Antibody Fv variants against a Bacillales heme oxygenase

The target is heme oxygenase from Bacillales.

Target sequence: MIVITNTIRVKKGAGESLAERFNRPGEVEKSQGFLALNLLQTRDTEEYDEFVVWTMWTSKEAHDEWTRGETFRKSHSGPRPDFILSSKITYYDVVGQRNPVSSPLEVN

Starting Fv, with heavy (HC) and light (LC) chains each numbered sequentially: VH: EVQLVESGGGLVQPGGSLRLSCAASGFYSNFHEDHWVRQAPGKGLEWVAYISSINGGTSYADSVKGRFTISADTSKNTAYLQMNSLRAEDTAVYYCARVELNFGLPTDEGGGIFFDYWGQGTLVTVSS VL: DIQMTQSPSSLSASVGDRVTITCRASQSIGNYLAWYQQKPGKAPKLLIYSASKLYSGVPSRFSGSRSGTDFTLTISSLQPEDFATYYCQQNDDLPYTFGQGTKVEIK

Folding the sequences together gives this model.
Amino acid sequence: MIVITNTIRVKKGAGESLAERFNRPGEVEKSQGFLALNLLQTRDTEEYDEFVVWTMWTSKEAHDEWTRGETFRKSHSGPRPDFILSSKITYYDVVGQRNPVSSPLEVN
Amino acid sequence: EVQLVESGGGLVQPGGSLRLSCAASGFYSNFHEDHWVRQAPGKGLEWVAYISSINGGTSYADSVKGRFTISADTSKNTAYLQMNSLRAEDTAVYYCARVELNFGLPTDEGGGIFFDYWGQGTLVTVSS
Amino acid sequence: DIQMTQSPSSLSASVGDRVTITCRASQSIGNYLAWYQQKPGKAPKLLIYSASKLYSGVPSRFSGSRSGTDFTLTISSLQPEDFATYYCQQNDDLPYTFGQGTKVEIK
């Protein structure tokens, strides 16, 4: 299981447009091995807005297969947006995971 | 400032080899593809190959498969085209082009793979 | 491979003329077509992407349109800096292919 993030820095005040565009339904949810996607905004940034597109996949191969397809490449190409300052992809292996504890059992 | 600078062209005999380099600077993203497009003297444009920074995936035009290998060194932000078994018909100006992918805009309908950033080209002449 | 048939191969025009260049794809490619301008000794320069969208910084006298598999680049009023060779490129499917070019010359 792997987490892949894209950390995107944008001009201060431009982040609202990014969040709106990102929350529209996409095609990634249909991909084999896709588990979850969260759009995160980094708190307390002063000189820029920063967002992290956080995704979880069953394997790196599943993610790579999605990015290799012509559908992905066609839908993710476009002119360089003036408001984007940087974008950095980072790969993480999930080496541990914990979940909340459920309600206690009731007896009788 | 965004720049792509090709180097490594020159005169080579048929059957010889050359390695082209494309050094990139000023791009905002490590999420991109590097392409080579060539133009024979007095002729049109021909797509040659690409490599993806995302997954290392490559593709080649049939005219160069088995003879050319595209690679990249991400630490130097540079793509390479290794050209072996060169033929007279490989004579061309070789351009590199970089396509940045808008990963933060996954719901946008893109326009396909089009080349908004080009280097100035490097000439390869294959002649006896 | 998708074949791009571009016409005419050359044309002569005067400053101020309306110029029309066409490309036909050998199969459906949707809107996955770009237009480029190339001057001698220079790399191509993107004008139009997605068949009809004007790239940033390109003058508004350039426009693109699509009818089925037929694509048109129009220069509404030709300027001295527009004398160049123009190429279409399909980017629907690998290998990406270009038209053979249209040279626009001074009359």

All structures and all changes in binding described here come from computation, not from experiment.

1. Replacing HC asparagine 55 with proline, in CDR-H2, leaves predicted binding essentially unchanged. HC Asn55 lies against Asp64 and hydrogen-bonds to Thr67 on a target helix. Proline gives up these contacts and makes a backbone hydrogen bond to target Arg68, while nearby HC Ile54 shifts from target Thr67 and Phe72 to Asp64. The gains and losses appear to balance, and the starting design remains the parent.

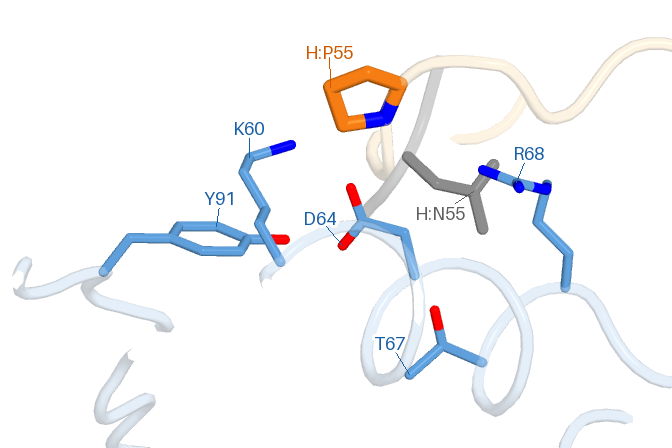
HC asparagine 55 to proline, with the old side chain in gray, the new one in orange and target residues, including Asp64, Thr67 and Arg68, in blue. The close-ups each come from a single predicted structure, whose polar contacts are dashed; some don't hold up in repeat predictions, and the text doesn't count them.

2. This variant combines HC serine 29 to tyrosine, HC aspartate 108 to tyrosine, LC aspartate 92 to arginine and LC tyrosine 96 to lysine. It ranks far worse than the parent. HC Tyr29 adds packing against target Arg80 and Ser87, and HC Tyr108 only grazes the surface, as the aspartate did. In CDR-L3, a salt bridge to target Lys74 becomes a pairing of positive charges, and LC Lys96 loses the tyrosine's hydrogen bonds to target Glu70 and Arg73. CDR-H1 also loses hydrogen bonds to the target backbone at Ser87 and Ile89. Adding positive charge to a loop that faces lysine and arginine is a plausible cause, though no replacement is isolated.

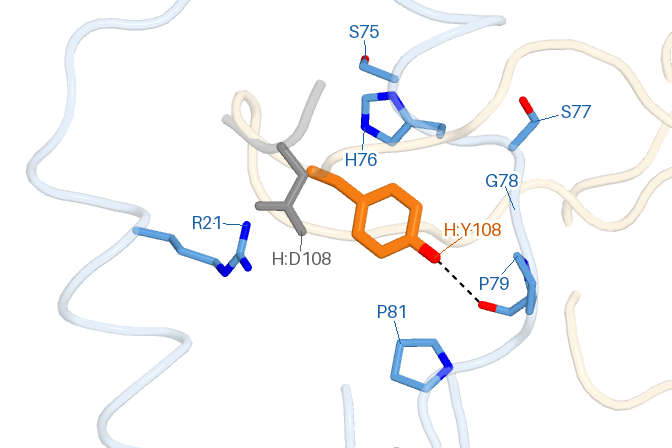
HC aspartate 108 to tyrosine, with target Arg21 and the stretch from Ser75 to Pro79.

3. With HC asparagine 102 to arginine, HC glycine 112 to lysine, LC asparagine 91 to proline and LC aspartate 92 to glutamate, predicted binding is greatly reduced. HC Arg102 keeps the backbone bond to target His76 and adds hydrogen bonds to the loop backbone from Ser77 to Pro79. HC Lys112 gains packing on the same loop, LC Glu92 preserves the salt bridge to target Lys74, and LC position 91 stays marginal. These contacts do not explain the drop. Extra positive charge near target Arg80, or strain from losing a glycine and adding a proline, might contribute.

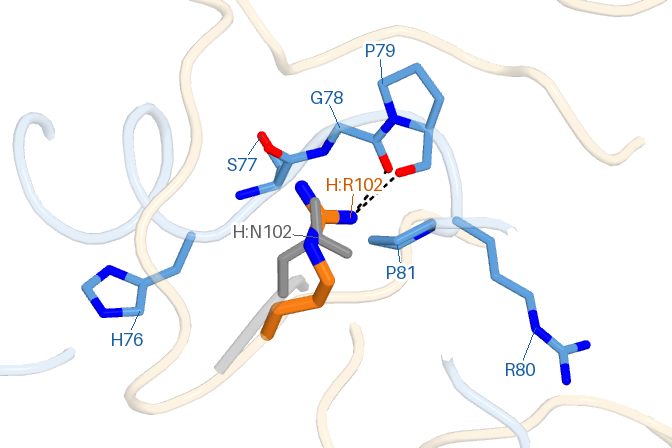
HC asparagine 102 to arginine, with target residues His76 to Pro81.

4. HC tyrosine 28 to valine, in CDR-H1, improves predicted binding. The tyrosine covers target Arg80, Ile84, Ser86 and Ser87. Valine sits against target Arg80, Leu85 and Ser86 and retains the main-chain hydrogen bond to Ser87. Elsewhere, HC Phe31 reaches target Thr67 and HC Asn55 bonds to target Arg68, while HC Ile54 leaves target Thr67 and Phe72. A compact, beta-branched residue favors an extended backbone, which may suit pairing with this target strand. This variant becomes the parent.

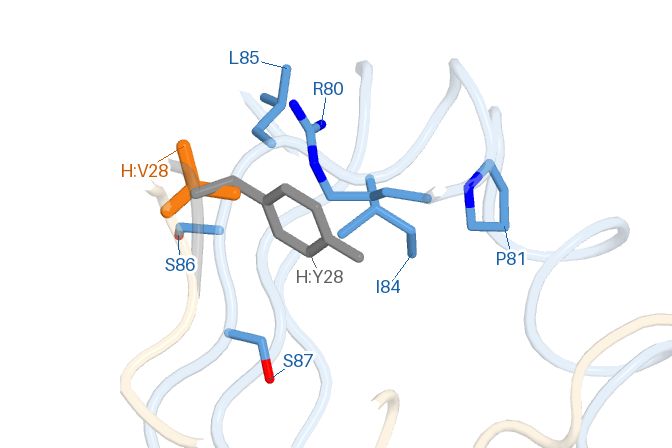
HC tyrosine 28 to valine, with target Arg80 and Ile84 to Ser87.

5. Changing HC asparagine 102 to phenylalanine, in CDR-H3, gives a variant that ranks better. The asparagine contributes only a backbone hydrogen bond to target His76. Phenylalanine preserves it and lays its ring against target Arg80 and Ser87. Its neighbors gain packing too, HC Leu101 with target Phe72 and Arg73, and HC Phe103 with target Thr55. The ring probably fills space that asparagine leaves open, and an arginine side chain is a good partner for an aromatic face. HC Phe102 joins HC Val28 in the parent.

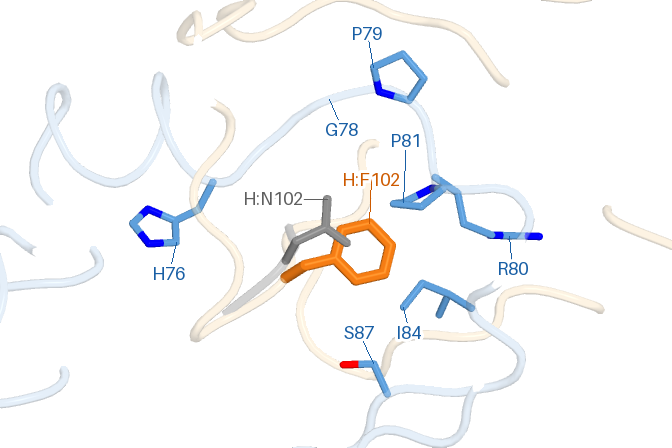
HC asparagine 102 to phenylalanine, with target His76, Arg80, Ile84 and Ser87.

6. When HC phenylalanine 102 is changed to histidine, predicted binding is reduced. Histidine still contacts target His76 and Arg80 and adds a hydrogen bond to the Gly78 backbone, but it no longer reaches Ser87. Among other shifts, HC Phe31 loses target Thr67 and HC Ile54 loses target Tyr91. The site seems to value a larger nonpolar ring above an extra hydrogen bond, so phenylalanine stays.

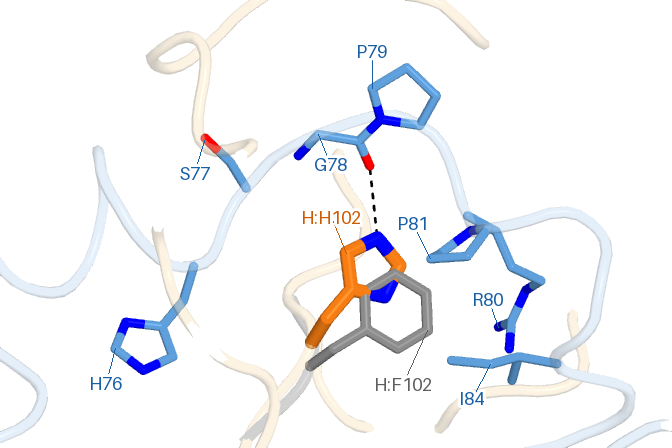
HC phenylalanine 102 to histidine, with target His76, Gly78 and Arg80.

7. LC tyrosine 49 to phenylalanine, a framework replacement, makes no appreciable difference to predicted binding. Either ring rests against target Pro79. This suggests that the contact depends on the aromatic surface and has little use for the hydroxyl. The parent keeps its tyrosine.

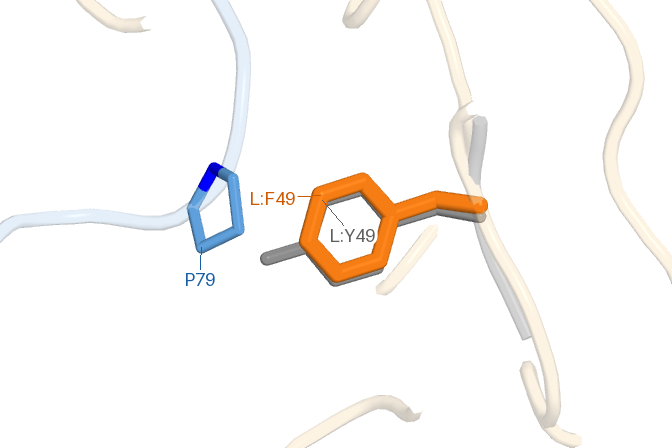
LC tyrosine 49 to phenylalanine, with target Pro79.

8. The replacements here are HC valine 28 to tyrosine, HC glycine 57 to alanine, HC phenylalanine 103 to tyrosine and HC isoleucine 113 to asparagine. Together they rank far worse. HC Tyr28 loses valine's contacts with target Leu85 and Ser86, and HC Asn30 loses its main-chain bond to target Ser87. HC Asn113 gives up isoleucine's packing against target Arg73, while HC position 57 remains peripheral. HC Tyr103 occupies much the same pocket as phenylalanine and adds hydrogen bonds to target Thr55 and His63. Undoing the replacement from variant 4 probably costs something, and the polar residue at HC 113 may too, but their shares cannot be separated.

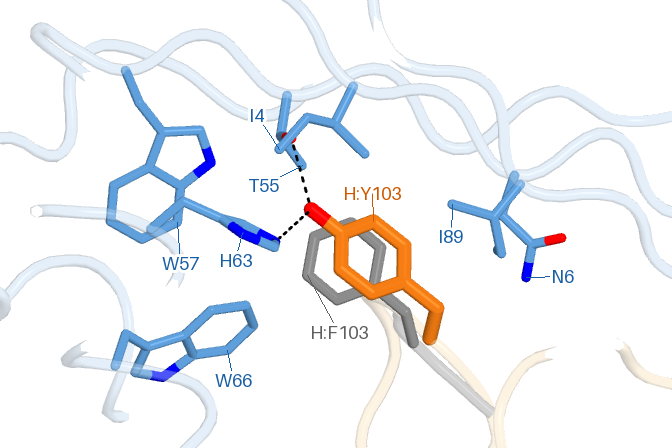
HC phenylalanine 103 to tyrosine, with target Asn6, Thr55, His63, Trp66 and Ile89.

9. After HC glycine 56 to glutamine, the variant ranks about level with the parent. The glycine in CDR-H2 only brushes target Arg68, and glutamine finds no lasting partner. HC Leu105 picks up target Ile84 without evident benefit. Position 56 appears to lie outside the working interface, and the replacement is not kept.

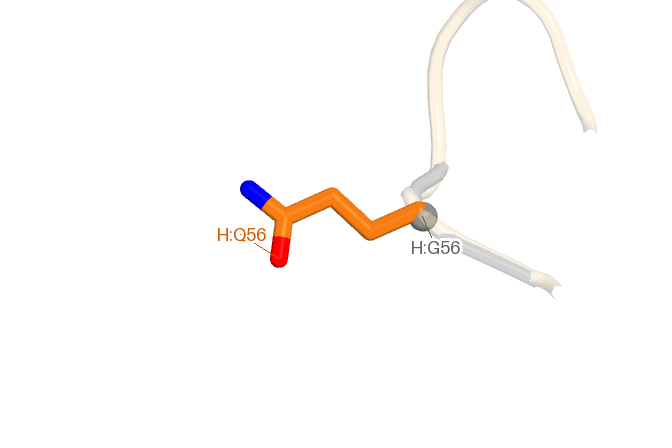
HC glycine 56 to glutamine, with no target residue near enough to be drawn.

10. This variant carries HC serine 52 to glutamine, HC glycine 56 to asparagine, HC phenylalanine 103 to tyrosine and LC leucine 94 to threonine. Predicted binding is improved. HC Ser52 has no stable contact, whereas the longer glutamine hydrogen-bonds to both the side chain and the backbone of target Thr67. HC Tyr103 sits between the target's strands (Ile4, Asn6, Val53, Thr55, Ile89) and a helix (His63, Trp66, Thr67), again hydrogen-bonding to Thr55 and His63. HC Asn56 and LC Thr94 make little or no contact, and HC Tyr50 gains a hydrogen bond to target Arg73. The new bonds from HC 52 and 103 are likely contributors, but neither is tested alone, and the same tyrosine appears in the much poorer variant 8. All four replacements pass into the parent.

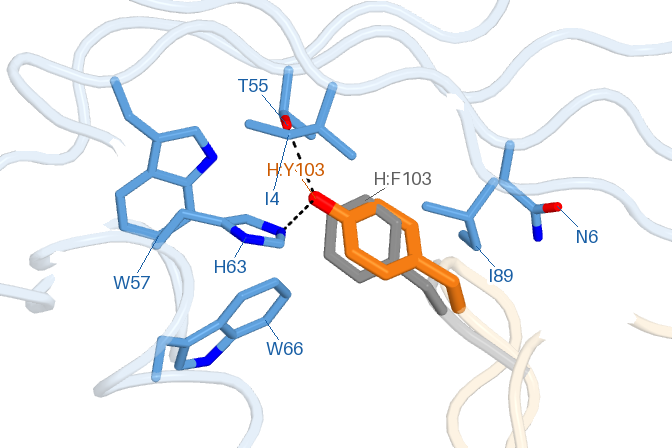
HC phenylalanine 103 to tyrosine, with target Ile4, Asn6, Thr55, His63, Trp66 and Ile89.

11. Predicted binding holds steady with HC leucine 105 to tryptophan, in CDR-H3. Leucine touches target Ile8 and Leu18, and tryptophan extends this to Phe83 and Ile84. Next to it, HC Pro106 trades target His76 for Arg21. The hydrophobic site evidently has room for a larger residue, but the added contact may be offset by this shift. Leucine is retained.

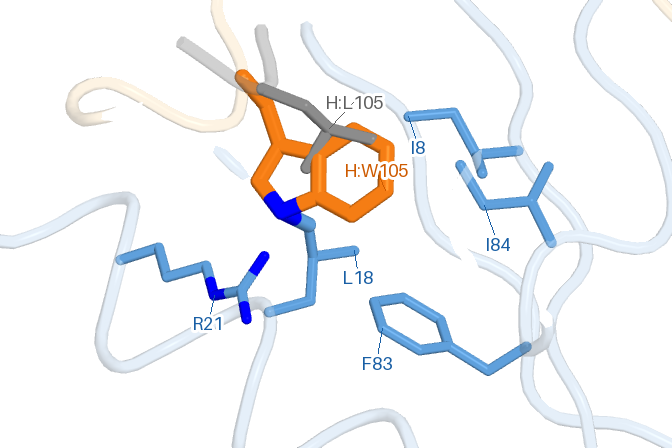
HC leucine 105 to tryptophan, with target Ile8, Leu18, Phe83 and Ile84.

12. HC tyrosine 50 to glutamate, in CDR-H2, ranks worse than the parent. Tyrosine both packs against target Arg73 and hydrogen-bonds to it, and glutamate substitutes a salt bridge. HC Glu33 loses its packing on that arginine, and HC Gln52 loses its bond to the backbone of target Thr67. Since HC Glu33 already supplies a countercharge, another acid probably offers less than the ring it displaces. The tyrosine stays.

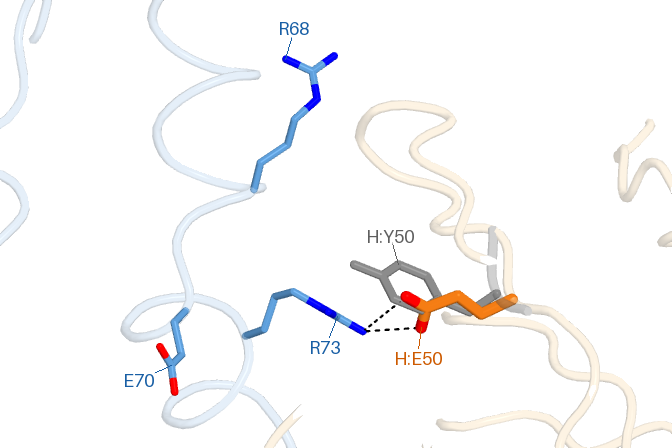
HC tyrosine 50 to glutamate, with target Arg68, Glu70 and Arg73.

13. Replacing HC glutamate 33 with tryptophan, in CDR-H1, reduces predicted binding. Tryptophan still lies against target Arg73, but the salt bridge is gone. HC Tyr50 also loses its hold on that arginine, and HC Gln52 its bond to the backbone of target Thr67, despite some new packing from CDR-H3. Read with variant 12, this suggests that target Arg73 is best met by an acid and an aromatic ring together. The parent is unchanged.

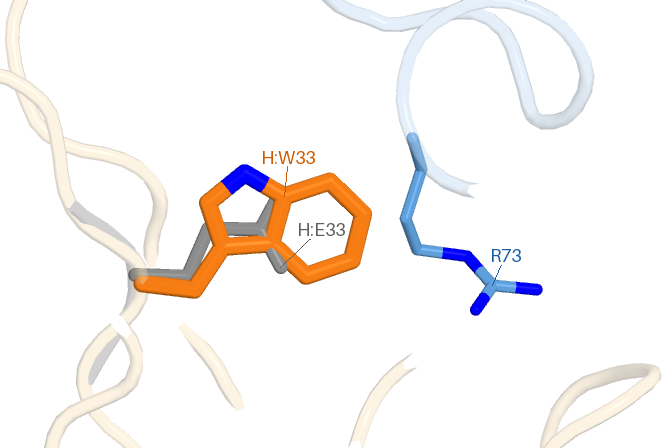
HC glutamate 33 to tryptophan, with target Arg73.

14. HC serine 29 to asparagine, HC leucine 101 to valine, HC phenylalanine 102 to asparagine and LC tyrosine 55 to arginine are made together, and the variant ranks far worse. HC Asn102 gains a hydrogen bond to the backbone of target Gly78 but loses the ring's packing against Arg80, Pro81 and Ile84. HC Val28 also loses target Arg80. HC Val101 contacts target Phe72 and His76 in place of Ser77, HC Asn29 settles on target Ser87, and LC Arg55 still touches target Pro79. Variants 5 and 6 point to the missing phenylalanine as part of the cause, although the other replacements may add to it.

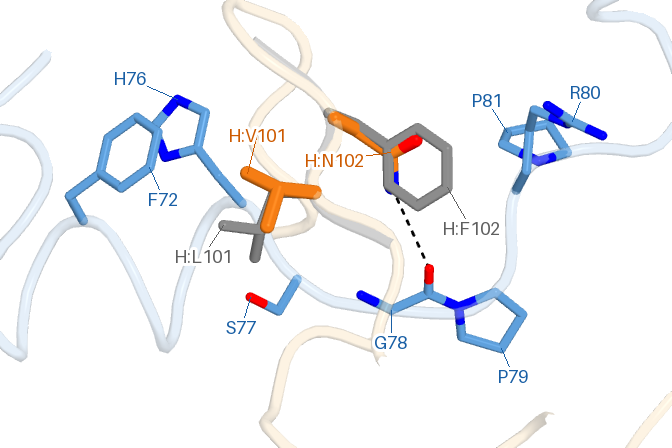
HC phenylalanine 102 to asparagine and HC leucine 101 to valine, with target Phe72 and His76 to Pro81.

The best design is variant 10, which ranks far better than the start and has a confidently modelled interface. It carries HC Val28, HC Gln52, HC Asn56, HC Phe102, HC Tyr103 and LC Thr94.

Final sequence: VH: EVQLVESGGGLVQPGGSLRLSCAASGFVSNFHEDHWVRQAPGKGLEWVAYIQSINNGTSYADSVKGRFTISADTSKNTAYLQMNSLRAEDTAVYYCARVELFYGLPTDEGGGIFFDYWGQGTLVTVSS VL: DIQMTQSPSSLSASVGDRVTITCRASQSIGNYLAWYQQKPGKAPKLLIYSASKLYSGVPSRFSGSRSGTDFTLTISSLQPEDFATYYCQQNDDTPYTFGQGTKVEIK

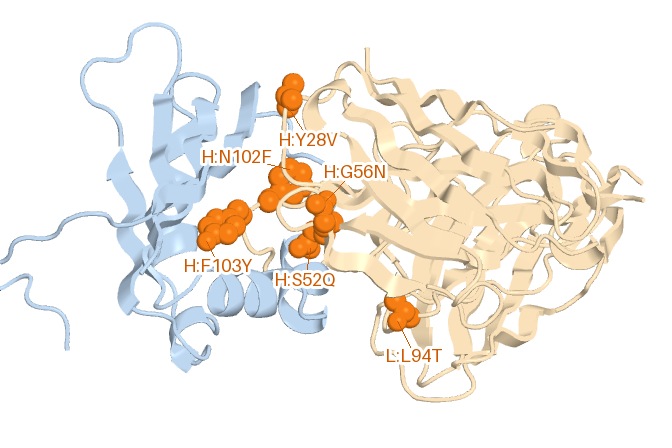
The whole final complex, with the target in pale blue, the binder in pale orange and side chains that differ from the start as orange spheres.

Against this target, the predictions favor a compact, beta-branched residue at HC 28, beside the strand around target Ser87, and a nonpolar aromatic ring at HC 102, against target Arg80. They also favor an acid at HC 33 paired with tyrosine at HC 50 around target Arg73. Each of these preferences is supported by a single replacement.

The best model also places tyrosine at HC 103, in the pocket with target Thr55 and His63, and glutamine at HC 52, reaching target Thr67, though these are supported only as part of a group. An acid at LC 92 meets target Lys74, and tyrosine at LC 96 bonds to target Glu70 and Arg73. There is latitude at HC 55 and 56, at HC 105 between leucine and tryptophan, and at LC 49 between tyrosine and phenylalanine.

The predictions disfavor tyrosine at HC 28, polar residues at HC 102 and the loss of either the HC 33 or the HC 50 partner of target Arg73. More tentatively, they argue against added positive charge near target Arg73, Lys74 and Arg80, since every combination that introduces it ranks far worse.